User: The target is an NAD-binding protein from Microbacterium, possibly just one domain of it. The binder is a 92-residue minibinder.
Target sequence: MEGLGPVLDALAAPGGVEVIGTDPADAQTVKLLSNLLWFGQVIAVTEALLLGRAMGLEPATLRALLATRAGSSVVLERDYEAVLRGDYMASFSLDRVIEQLATASALATELHVPFELSTLVEKTHRAAREAFGPIAGELLAARLLEERDGRALRA
Starting design: GDDERAEKQLEALEIVLEGIELSPTLEGQLGLAEIALDFAEEDIEQIEKDMEKYEKEGNTKVYNRLKELKKQHLVIKKQFEEKIAELEAKLQ

Here is the predicted structure of the unmutated complex.
């Protein structure tokens, strides 16, 4: 419990236990974890579609087939269509992606949470930042993997 | 709900059938068609289980919607079977 002392102290501020459900710190934590999932899912979906293409399956058709199945996610179902149009988005900088992944990694270290997959996710997004520079593009890790495979997933 | 899921699954199968020839090789087209056929069969089985549930609960509205979606899944299942036969003939 020592590693949680500052967190528990913040939760015990004026307003008591009821603050836990409405504390802005709780909202920031949930947002960080939601983004962690999103960043990881970009990598996983990219790898699946690159593998499917190597097996002779057209990426947009494969995405559509998989989007309603057990392995789907909001990334696969909704957001990944941008990559298939050659749009790597521009609302979120690679530096902010890395900052959030580093924050999550630091928390996992502090709290002794296993973080092996997400460490690889962070490494991949950092490699995209090295390749493309400090630009906006929250899907540029997909572009990095496309370039490593030798061809974009877009038609 | 269960009917909305079945509807989205049908729409996905329609997209796959419409886009099958976008795959550059006959082998890729056949692979997609075979996977889509398997999913259509899984969808039909799930719809049948869901229909039994809603009949038992007396939810006639959802039951009837699922019955219609089952009919449409059976149609597209046949279309994938025909596409597979066509592709297999081309691949001899």
């Amino acid at each position: 419990m020592e590693g949680l002392g500052p967190v528990l102290d913040a939760l015990a501020a004026p307003g008591g236990v009821e603050v836990i459900g409405t504390d802005p710190a709780d909202a920031q934590t949930v947002k960080l974890l939601s983004n962690l999932l999103w960043f990881g899912q970009v990598i996983a979906v990219t790898e699946a579609l690159l593998l499917g293409r190597a097996m002779g399956l057209e990426p947009a058709t494969l995405r559509a087939l998989l989007a309603t199945r057990a392995g789907s996610s909001v990334v696969l179902e909704r957001d990944y269509e941008a990559v298939l149009r050659g749009d790597y988005m521009a609302s979120f900088s690679l530096d902010r992606v890395i900052e959030q992944l580093a924050t999550a990694s630091a928390l996992a270290t502090e709290l002794h949470v296993p973080f092996e997959l997400s460490t690889l996710v962070e490494k991949t997004h950092r490699a995209a930042r090295e390749a493309f520079g400090p630009i906006a593009g929250e899907l540029l890790a997909a572009r990095l993997l496309e370039e490593r495979d030798g061809r974009a997933l877009r038609a | 709900g269960d009917d909305e899921r079945a509807e989205k699954q049908l729409e996905a199968l329609e997209i796959v059938l419409e886009g099958i020839e976008l795959s550059p090789t006959l082998e890729g087209q056949l692979g997609l068609a075979e996977i889509a056929l398997d999913f259509a069969e899984e969808d039909i089985e799930q719809i049948e289980k869901d229909m039994e549930k809603y009949e038992k609960e007396g939810n006639t509205k959802v039951y009837n919607r699922l019955k219609e979606l089952k009919k449409q899944h059976l149609v597209i299942k046949k279309q994938f079977e025909e596409k597979i036969a066509e592709l297999e003939a081309k691949l001899q």
Which part of the target does the binder sit on?

Expert: It sits on a mostly helical patch. Met55, Thr61, Leu62, Ala64, Leu65 and Glu77 lie in helices, while Gly56, Leu57, Glu58, Thr68 and Arg69 lie in loops. The patch is therefore greasy in the middle, with charged residues around it. The binder meets it with its first two helices and the loop between them. Nothing here has been tested at the bench: the structures and every effect on binding are model predictions.

User: Start with Leu13Ile/Phe39Leu. Binder Leu13, on helix 1, only grazes target Arg69, while Phe39, on helix 2, rests against Leu65 and Arg69. Would the pair be considered an affinity-maturing change?

Expert: No, it is predicted to erode affinity, and by a large margin. The model finds no reliable placement for the variant, so there are no new contacts to read. Losing the aromatic ring at 39 may contribute, but the pair can't be separated. The starting design remains the running best.

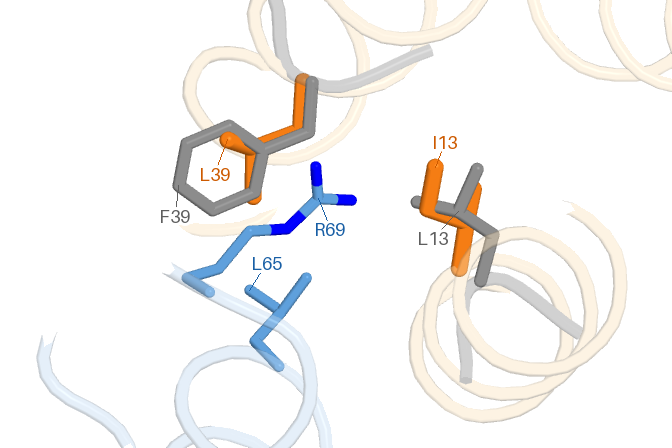
Leu13Ile/Phe39Leu, with the old side chains in gray, the new ones in orange and the target's Leu65 and Arg69 in blue. These views use one predicted model apiece and draw its polar contacts as dashes; some don't hold up in repeat predictions, and the text doesn't count them.

User: Next, Gln9Ile/Ser23Pro. The side chain of Gln9, on helix 1, hydrogen-bonds to the backbone of target Thr68 and lies against Arg69. The side chain of Ser23, in the loop, hydrogen-bonds to the backbone of Glu58. Briefly: the pair and binding?

Expert: Impairs it, by a large predicted margin. Again the model can't place the binder dependably. Neither isoleucine nor proline has a side chain that can hydrogen-bond, so both of those links would go, which probably hurts. Neither substitution is carried forward.

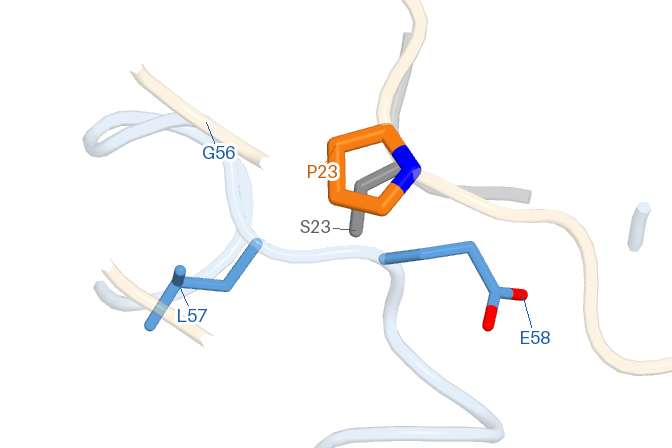
Ser23Pro, laid onto the earlier design's pose, beside the target's Gly56, Leu57 and Glu58.

User: I'm tempted to drop Leu22Lys/Leu32Met from the panel. Leu22, at the end of helix 1, sits against target Glu58, and Leu32, on helix 2, covers Leu57 and Thr61. Would that mean missing a better binder?

Expert: Yes, keep it; it is predicted to bind better. Lys22 still sits against Glu58, and Met32 keeps its neighbors while also reaching Leu62. A positive side chain plausibly suits acidic Glu58 better than a greasy one, though the gain belongs to the pair. Both substitutions enter the running best.

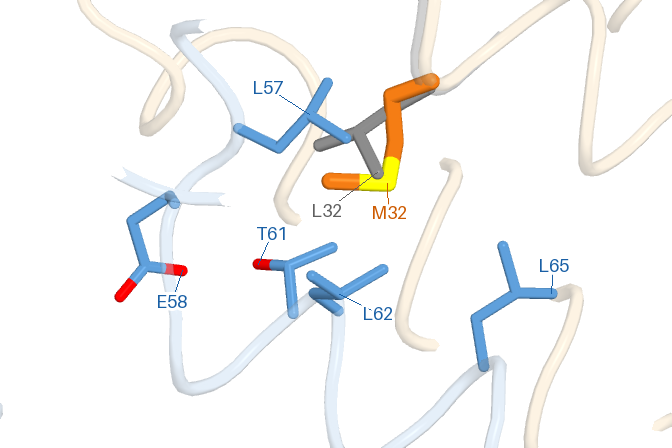
Leu32Met near the target's Leu57, Glu58, Thr61, Leu62 and Leu65.

User: Now a single substitution, Val16Ile. Val16 faces the target from helix 1, touching Thr61 and Leu65. Would swapping the running best for this variant improve our hit against the target?

Expert: No, the prediction is a serious setback. The model loses its confident placement, so no contacts can be compared. Isoleucine is just as greasy but slightly larger, so a lack of spare room is a reasonable guess. Val16 stays.

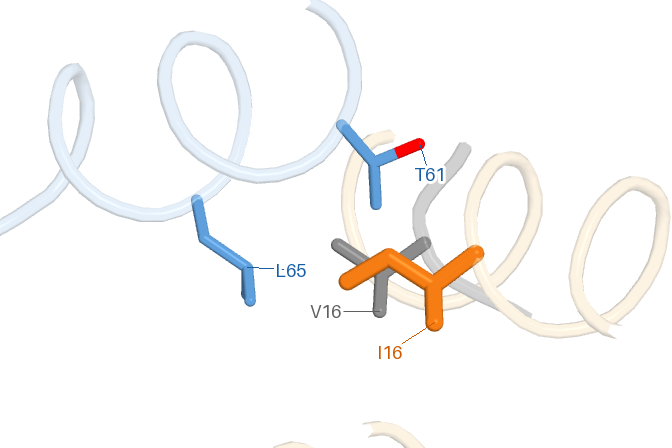
Val16Ile beside the target's Thr61 and Leu65.

User: What about Ile15Phe/Phe39Met? Ile15, on helix 1, touches target Ala64, and Phe39 still lies against Leu65 and Arg69. Does the pair mature affinity?

Expert: No, it is expected to weaken binding greatly. Yet Phe15 keeps Ala64 and adds Thr61, and Met39 keeps both of its neighbors. The contacts don't explain the loss, and the pair leaves open which substitution matters more. The running best is unchanged.

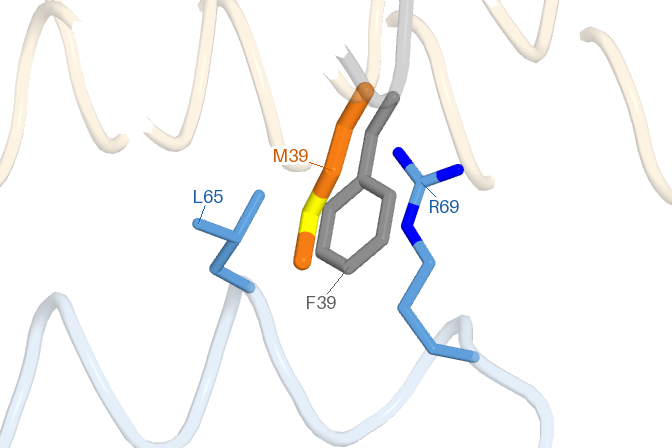
Phe39Met near the target's Leu65 and Arg69.

User: Back to position 13, with Leu13Phe alone. In the running best, Leu13 makes only marginal contact with target Leu65 and Arg69. Briefly, what happens to binding?

Expert: It improves, by prediction. Phe13 itself still only brushes Leu65 and Arg69. The changes are elsewhere: Val16 now reaches Ala64, Gly19's backbone hydrogen-bonds to Thr61, and Glu42 forms a salt bridge with Arg69, while Gln9 loses its hydrogen bond to Thr68 and its contact with Arg69. The larger aromatic side chain may favor a slightly different fit. Phe13 is carried forward.

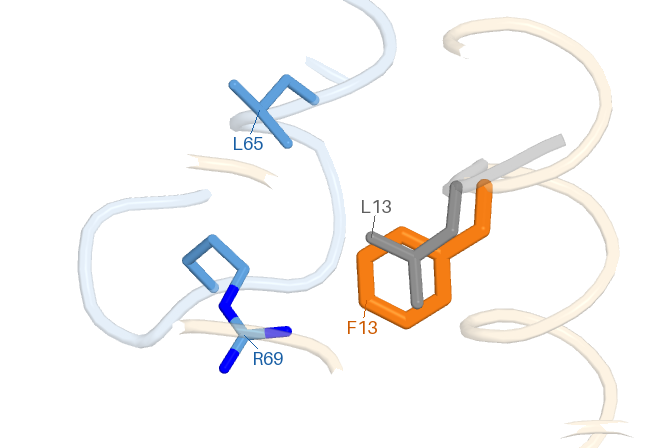
Leu13Phe near the target's Leu65 and Arg69.

User: Gly31Arg is next. Gly31, early in helix 2, has no steady contact with the target. If I left this variant out, would I miss a better binder?

Expert: No, leave it out; predicted binding declines. Arg31 does reach Met55 and Leu57, but Val16 loses Ala64, and the hydrogen bonds from Gly19 to Thr61 and from Ser23 to Glu58 disappear. The new contacts probably don't repay those losses. Gly31 stays for now.

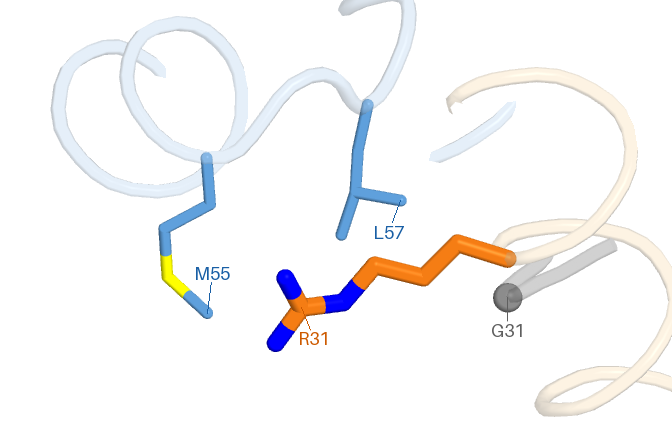
Gly31Arg near the target's Met55 and Leu57.

User: Consider Val75Glu, on helix 3, where the valine has no steady contact with the target. Would trading the running best for it be an improvement?

Expert: No, it's a lateral change, with predicted binding about the same. Glu75 doesn't touch the target either, which fits a position facing away from the interface. The substitution isn't adopted.

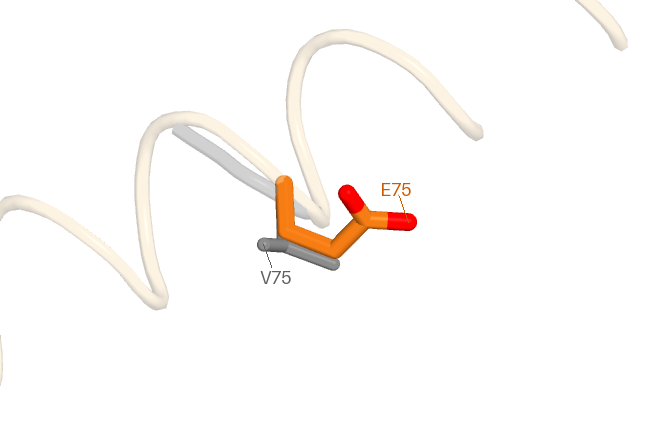
Val75Glu, with no target residue close enough to be drawn.

User: Would Gln9Lys/Lys22Thr count as affinity-maturing? Gln9 now rests against target Thr68, and Lys22 against Glu58.

Expert: No, the model expects a large loss of affinity. Lys9 keeps Thr68 but puts a positive charge near Arg69, which is probably unfavorable. Thr22 gains a hydrogen bond to Glu58 but gives up lysine's charge. Val16 also loses Thr61 and Ala64, and Gly19 its hydrogen bond. The pair is set aside, with the blame unassigned.

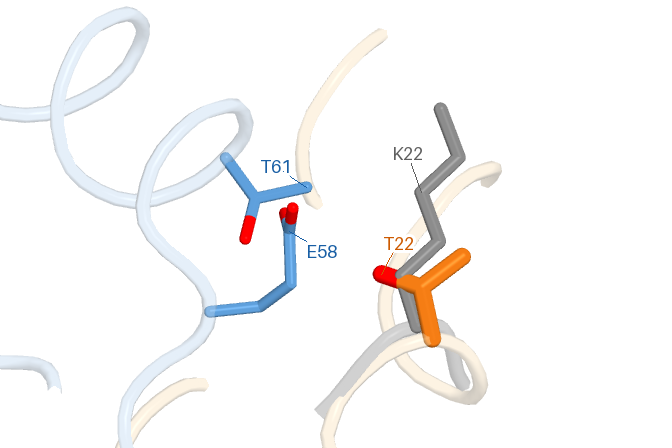
Lys22Thr near the target's Glu58 and Thr61.

User: Met32Leu/Gln46Glu, then. Met32 touches target Leu57, Thr61 and Leu62; Gln46, farther along helix 2, has no steady contact. Briefly, its effect on binding?

Expert: Impairs it, according to the prediction. Leu32 keeps all three neighbors, Glu46 still touches nothing, and Arg5 even gains a hydrogen bond to the backbone of Thr68. Nothing in these contacts accounts for the decline. Met32 and Gln46 remain.

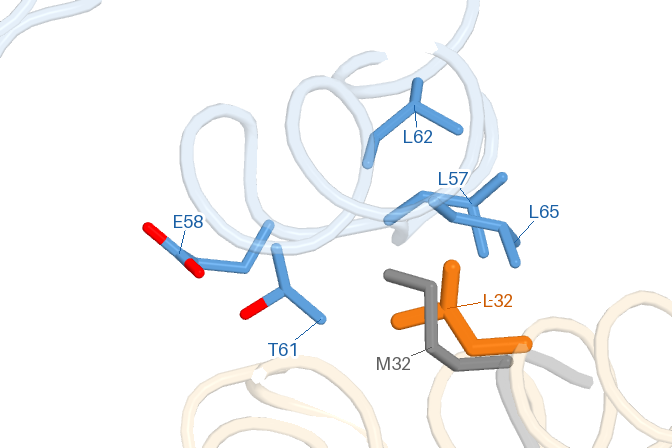
Met32Leu near the target's Leu57, Glu58, Thr61, Leu62 and Leu65.

User: Should Lys22Tyr/Phe39Glu stay in the panel? Lys22 lies against target Glu58, and Phe39 against Leu65 and Arg69.

Expert: No, drop it; binding is predicted to fall sharply. Tyr22 still meets Glu58, without the positive charge. Glu39 forms a salt bridge with Arg69 but no longer covers Leu65, and Glu42 loses its own salt bridge to that arginine. Swapping a greasy ring for a charge beside Leu65 looks like a poor trade, though the two substitutions came together. The running best holds.

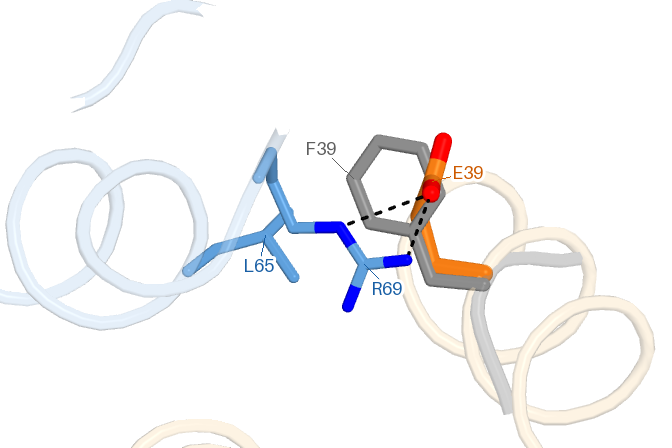
Phe39Glu near the target's Leu65 and Arg69.

User: Would switching to Phe13Leu/Glu42Asp give a better hit? Phe13 only skims target Leu65 and Arg69, while Glu42, on helix 2, has a salt bridge with Arg69.

Expert: No, it's a predicted setback. Leu13 skims the same residues, but Asp42 has no steady contact; its shorter side chain may not reach Arg69. Gln9 regains Thr68 and Arg69, while Lys8 loses a salt bridge with Glu77, Val16 loses Ala64 and Gly19 loses its hydrogen bond. Phe13 and Glu42 are kept.

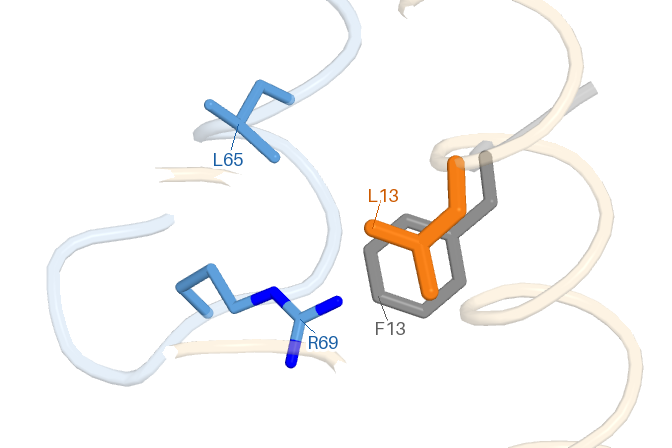
Phe13Leu near the target's Leu65 and Arg69.

User: Here Gly31Arg returns, paired with Ile35Phe. Gly31 has no steady contact, and Ile35, on helix 2, touches target Leu65. Does Gly31Arg/Ile35Phe mature affinity?

Expert: Yes, by prediction it does. Arg31's side chain hydrogen-bonds to the backbone of Met55 and lies along Leu57, where Phe35 now rests too, leaving Leu65. Lys8 loses its salt bridge with Glu77. Since Gly31Arg alone was predicted to be worse, the larger aromatic at 35 may help the arginine settle. Both substitutions join the running best.

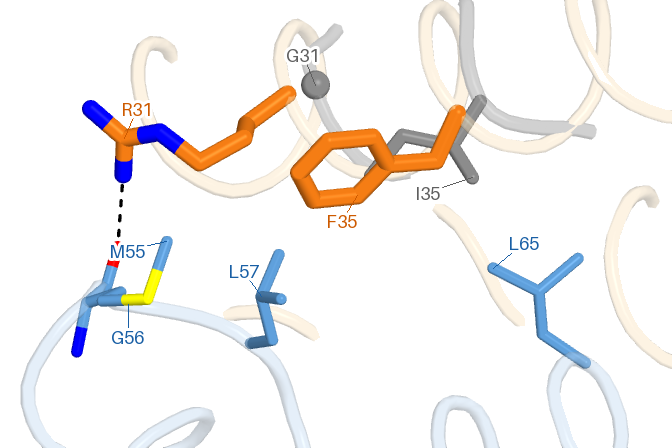
Gly31Arg/Ile35Phe near the target's Met55, Gly56, Leu57 and Leu65.

User: Ser23His/Ala36Trp: Ser23 hydrogen-bonds to the backbone of target Glu58, and Ala36, on helix 2, just meets Leu65. Briefly, better or worse binding?

Expert: Much worse, the model predicts, with no trustworthy placement to inspect. Both new side chains are far bulkier than the old ones, so crowding is a plausible cause. Ser23 and Ala36 stay.

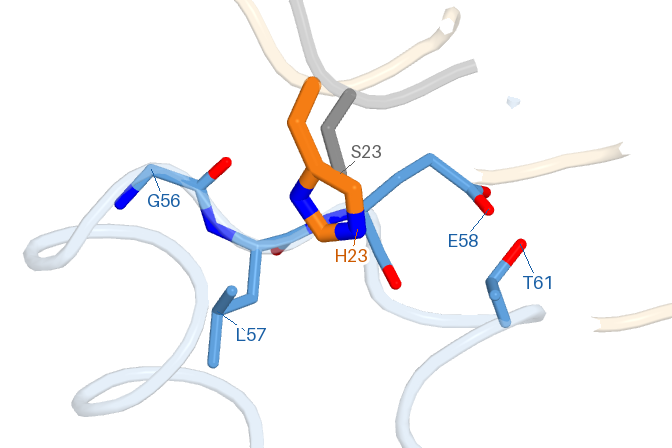
Ser23His, laid onto the earlier design's pose, near the target's Gly56, Leu57, Glu58 and Thr61.

User: If I dropped Lys22Leu/Phe35Ile, would a better binder slip away? Lys22 sits against target Glu58 and Phe35 against Leu57.

Expert: No, drop it; computed binding falls steeply. Leu22 and Ile35 touch the same residues as before, and Lys8 regains Glu77. But Val16 loses Ala64, and the hydrogen bonds from Gly19 and Ser23 vanish. Giving up both a positive charge near Glu58 and an aromatic ring may matter, in unknown shares. Neither is adopted.

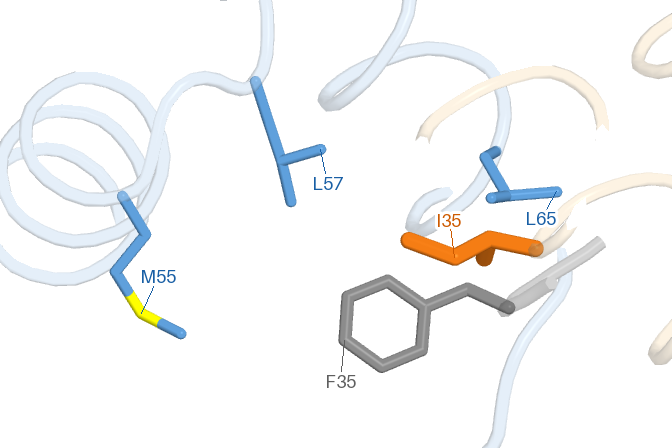
Phe35Ile near the target's Met55, Leu57 and Leu65.

User: And Ser23Ala/Glu42Lys? Ser23 holds the backbone of target Glu58, and Glu42 has its salt bridge with Arg69. Would this variant improve on the running best?

Expert: No, a setback is predicted. Ala23 only grazes Gly56 and Glu58 and can't replace the side-chain hydrogen bond. Lys42 has no steady contact, and its positive charge can't pair with Arg69. Either loss could contribute. The running best stands.

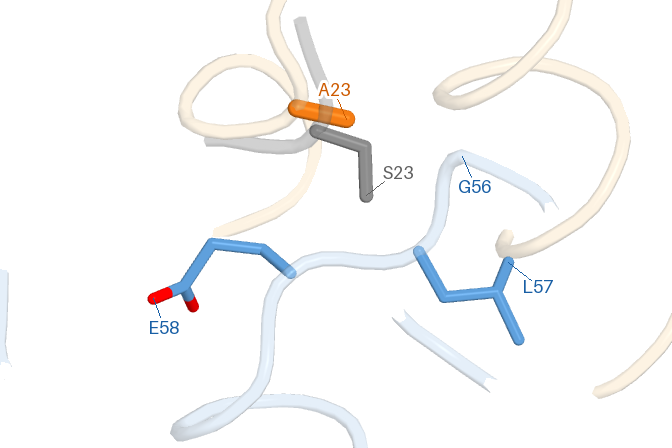
Ser23Ala near the target's Gly56, Leu57 and Glu58.

User: Which design is the overall best, then?

Expert: It is the start plus Leu13Phe, Leu22Lys, Gly31Arg, Leu32Met and Ile35Phe, and it is predicted to bind far better than the start.
Final design: GDDERAEKQLEAFEIVLEGIEKSPTLEGQLRMAEFALDFAEEDIEQIEKDMEKYEKEGNTKVYNRLKELKKQHLVIKKQFEEKIAELEAKLQ

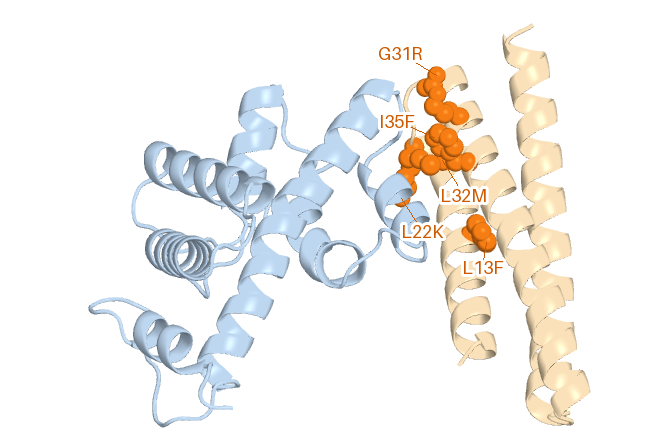
The whole final complex, target in pale blue and binder in pale orange, with the side chains that differ from the start as orange spheres.

User: What does this target want from a binder?

Expert: The predictions favor a greasy center with well-placed polar and charged contacts around it. On helix 1, Val16 covers Thr61, Ala64 and Leu65, and even isoleucine is disfavored there. Phenylalanine is preferred at 13, despite its slight contact. On helix 2, Met32 and Phe35 cover the Leu57 area, and Phe39 covers Leu65 and Arg69. Leucine, methionine and glutamate at 39 all came with large predicted losses, though always alongside another substitution.

Around that center, Lys22 suits acidic Glu58; threonine, tyrosine and leucine there all belonged to weaker pairs. Ser23 should stay small and able to hydrogen-bond. Glu42 and Asp43 both pair with Arg69; shortening Glu42 or reversing its charge accompanied predicted losses, while Asp43 was never varied. Arg31 is favored only alongside Phe35.

So avoid adding positive charge near Arg69, bulk in the loop, or changes that cost Ser23 its hydrogen bond. Don't judge by contact alone, either: several variants kept their contacts and were still predicted to bind worse. Where substitutions came in pairs, testing each one singly would show which matters.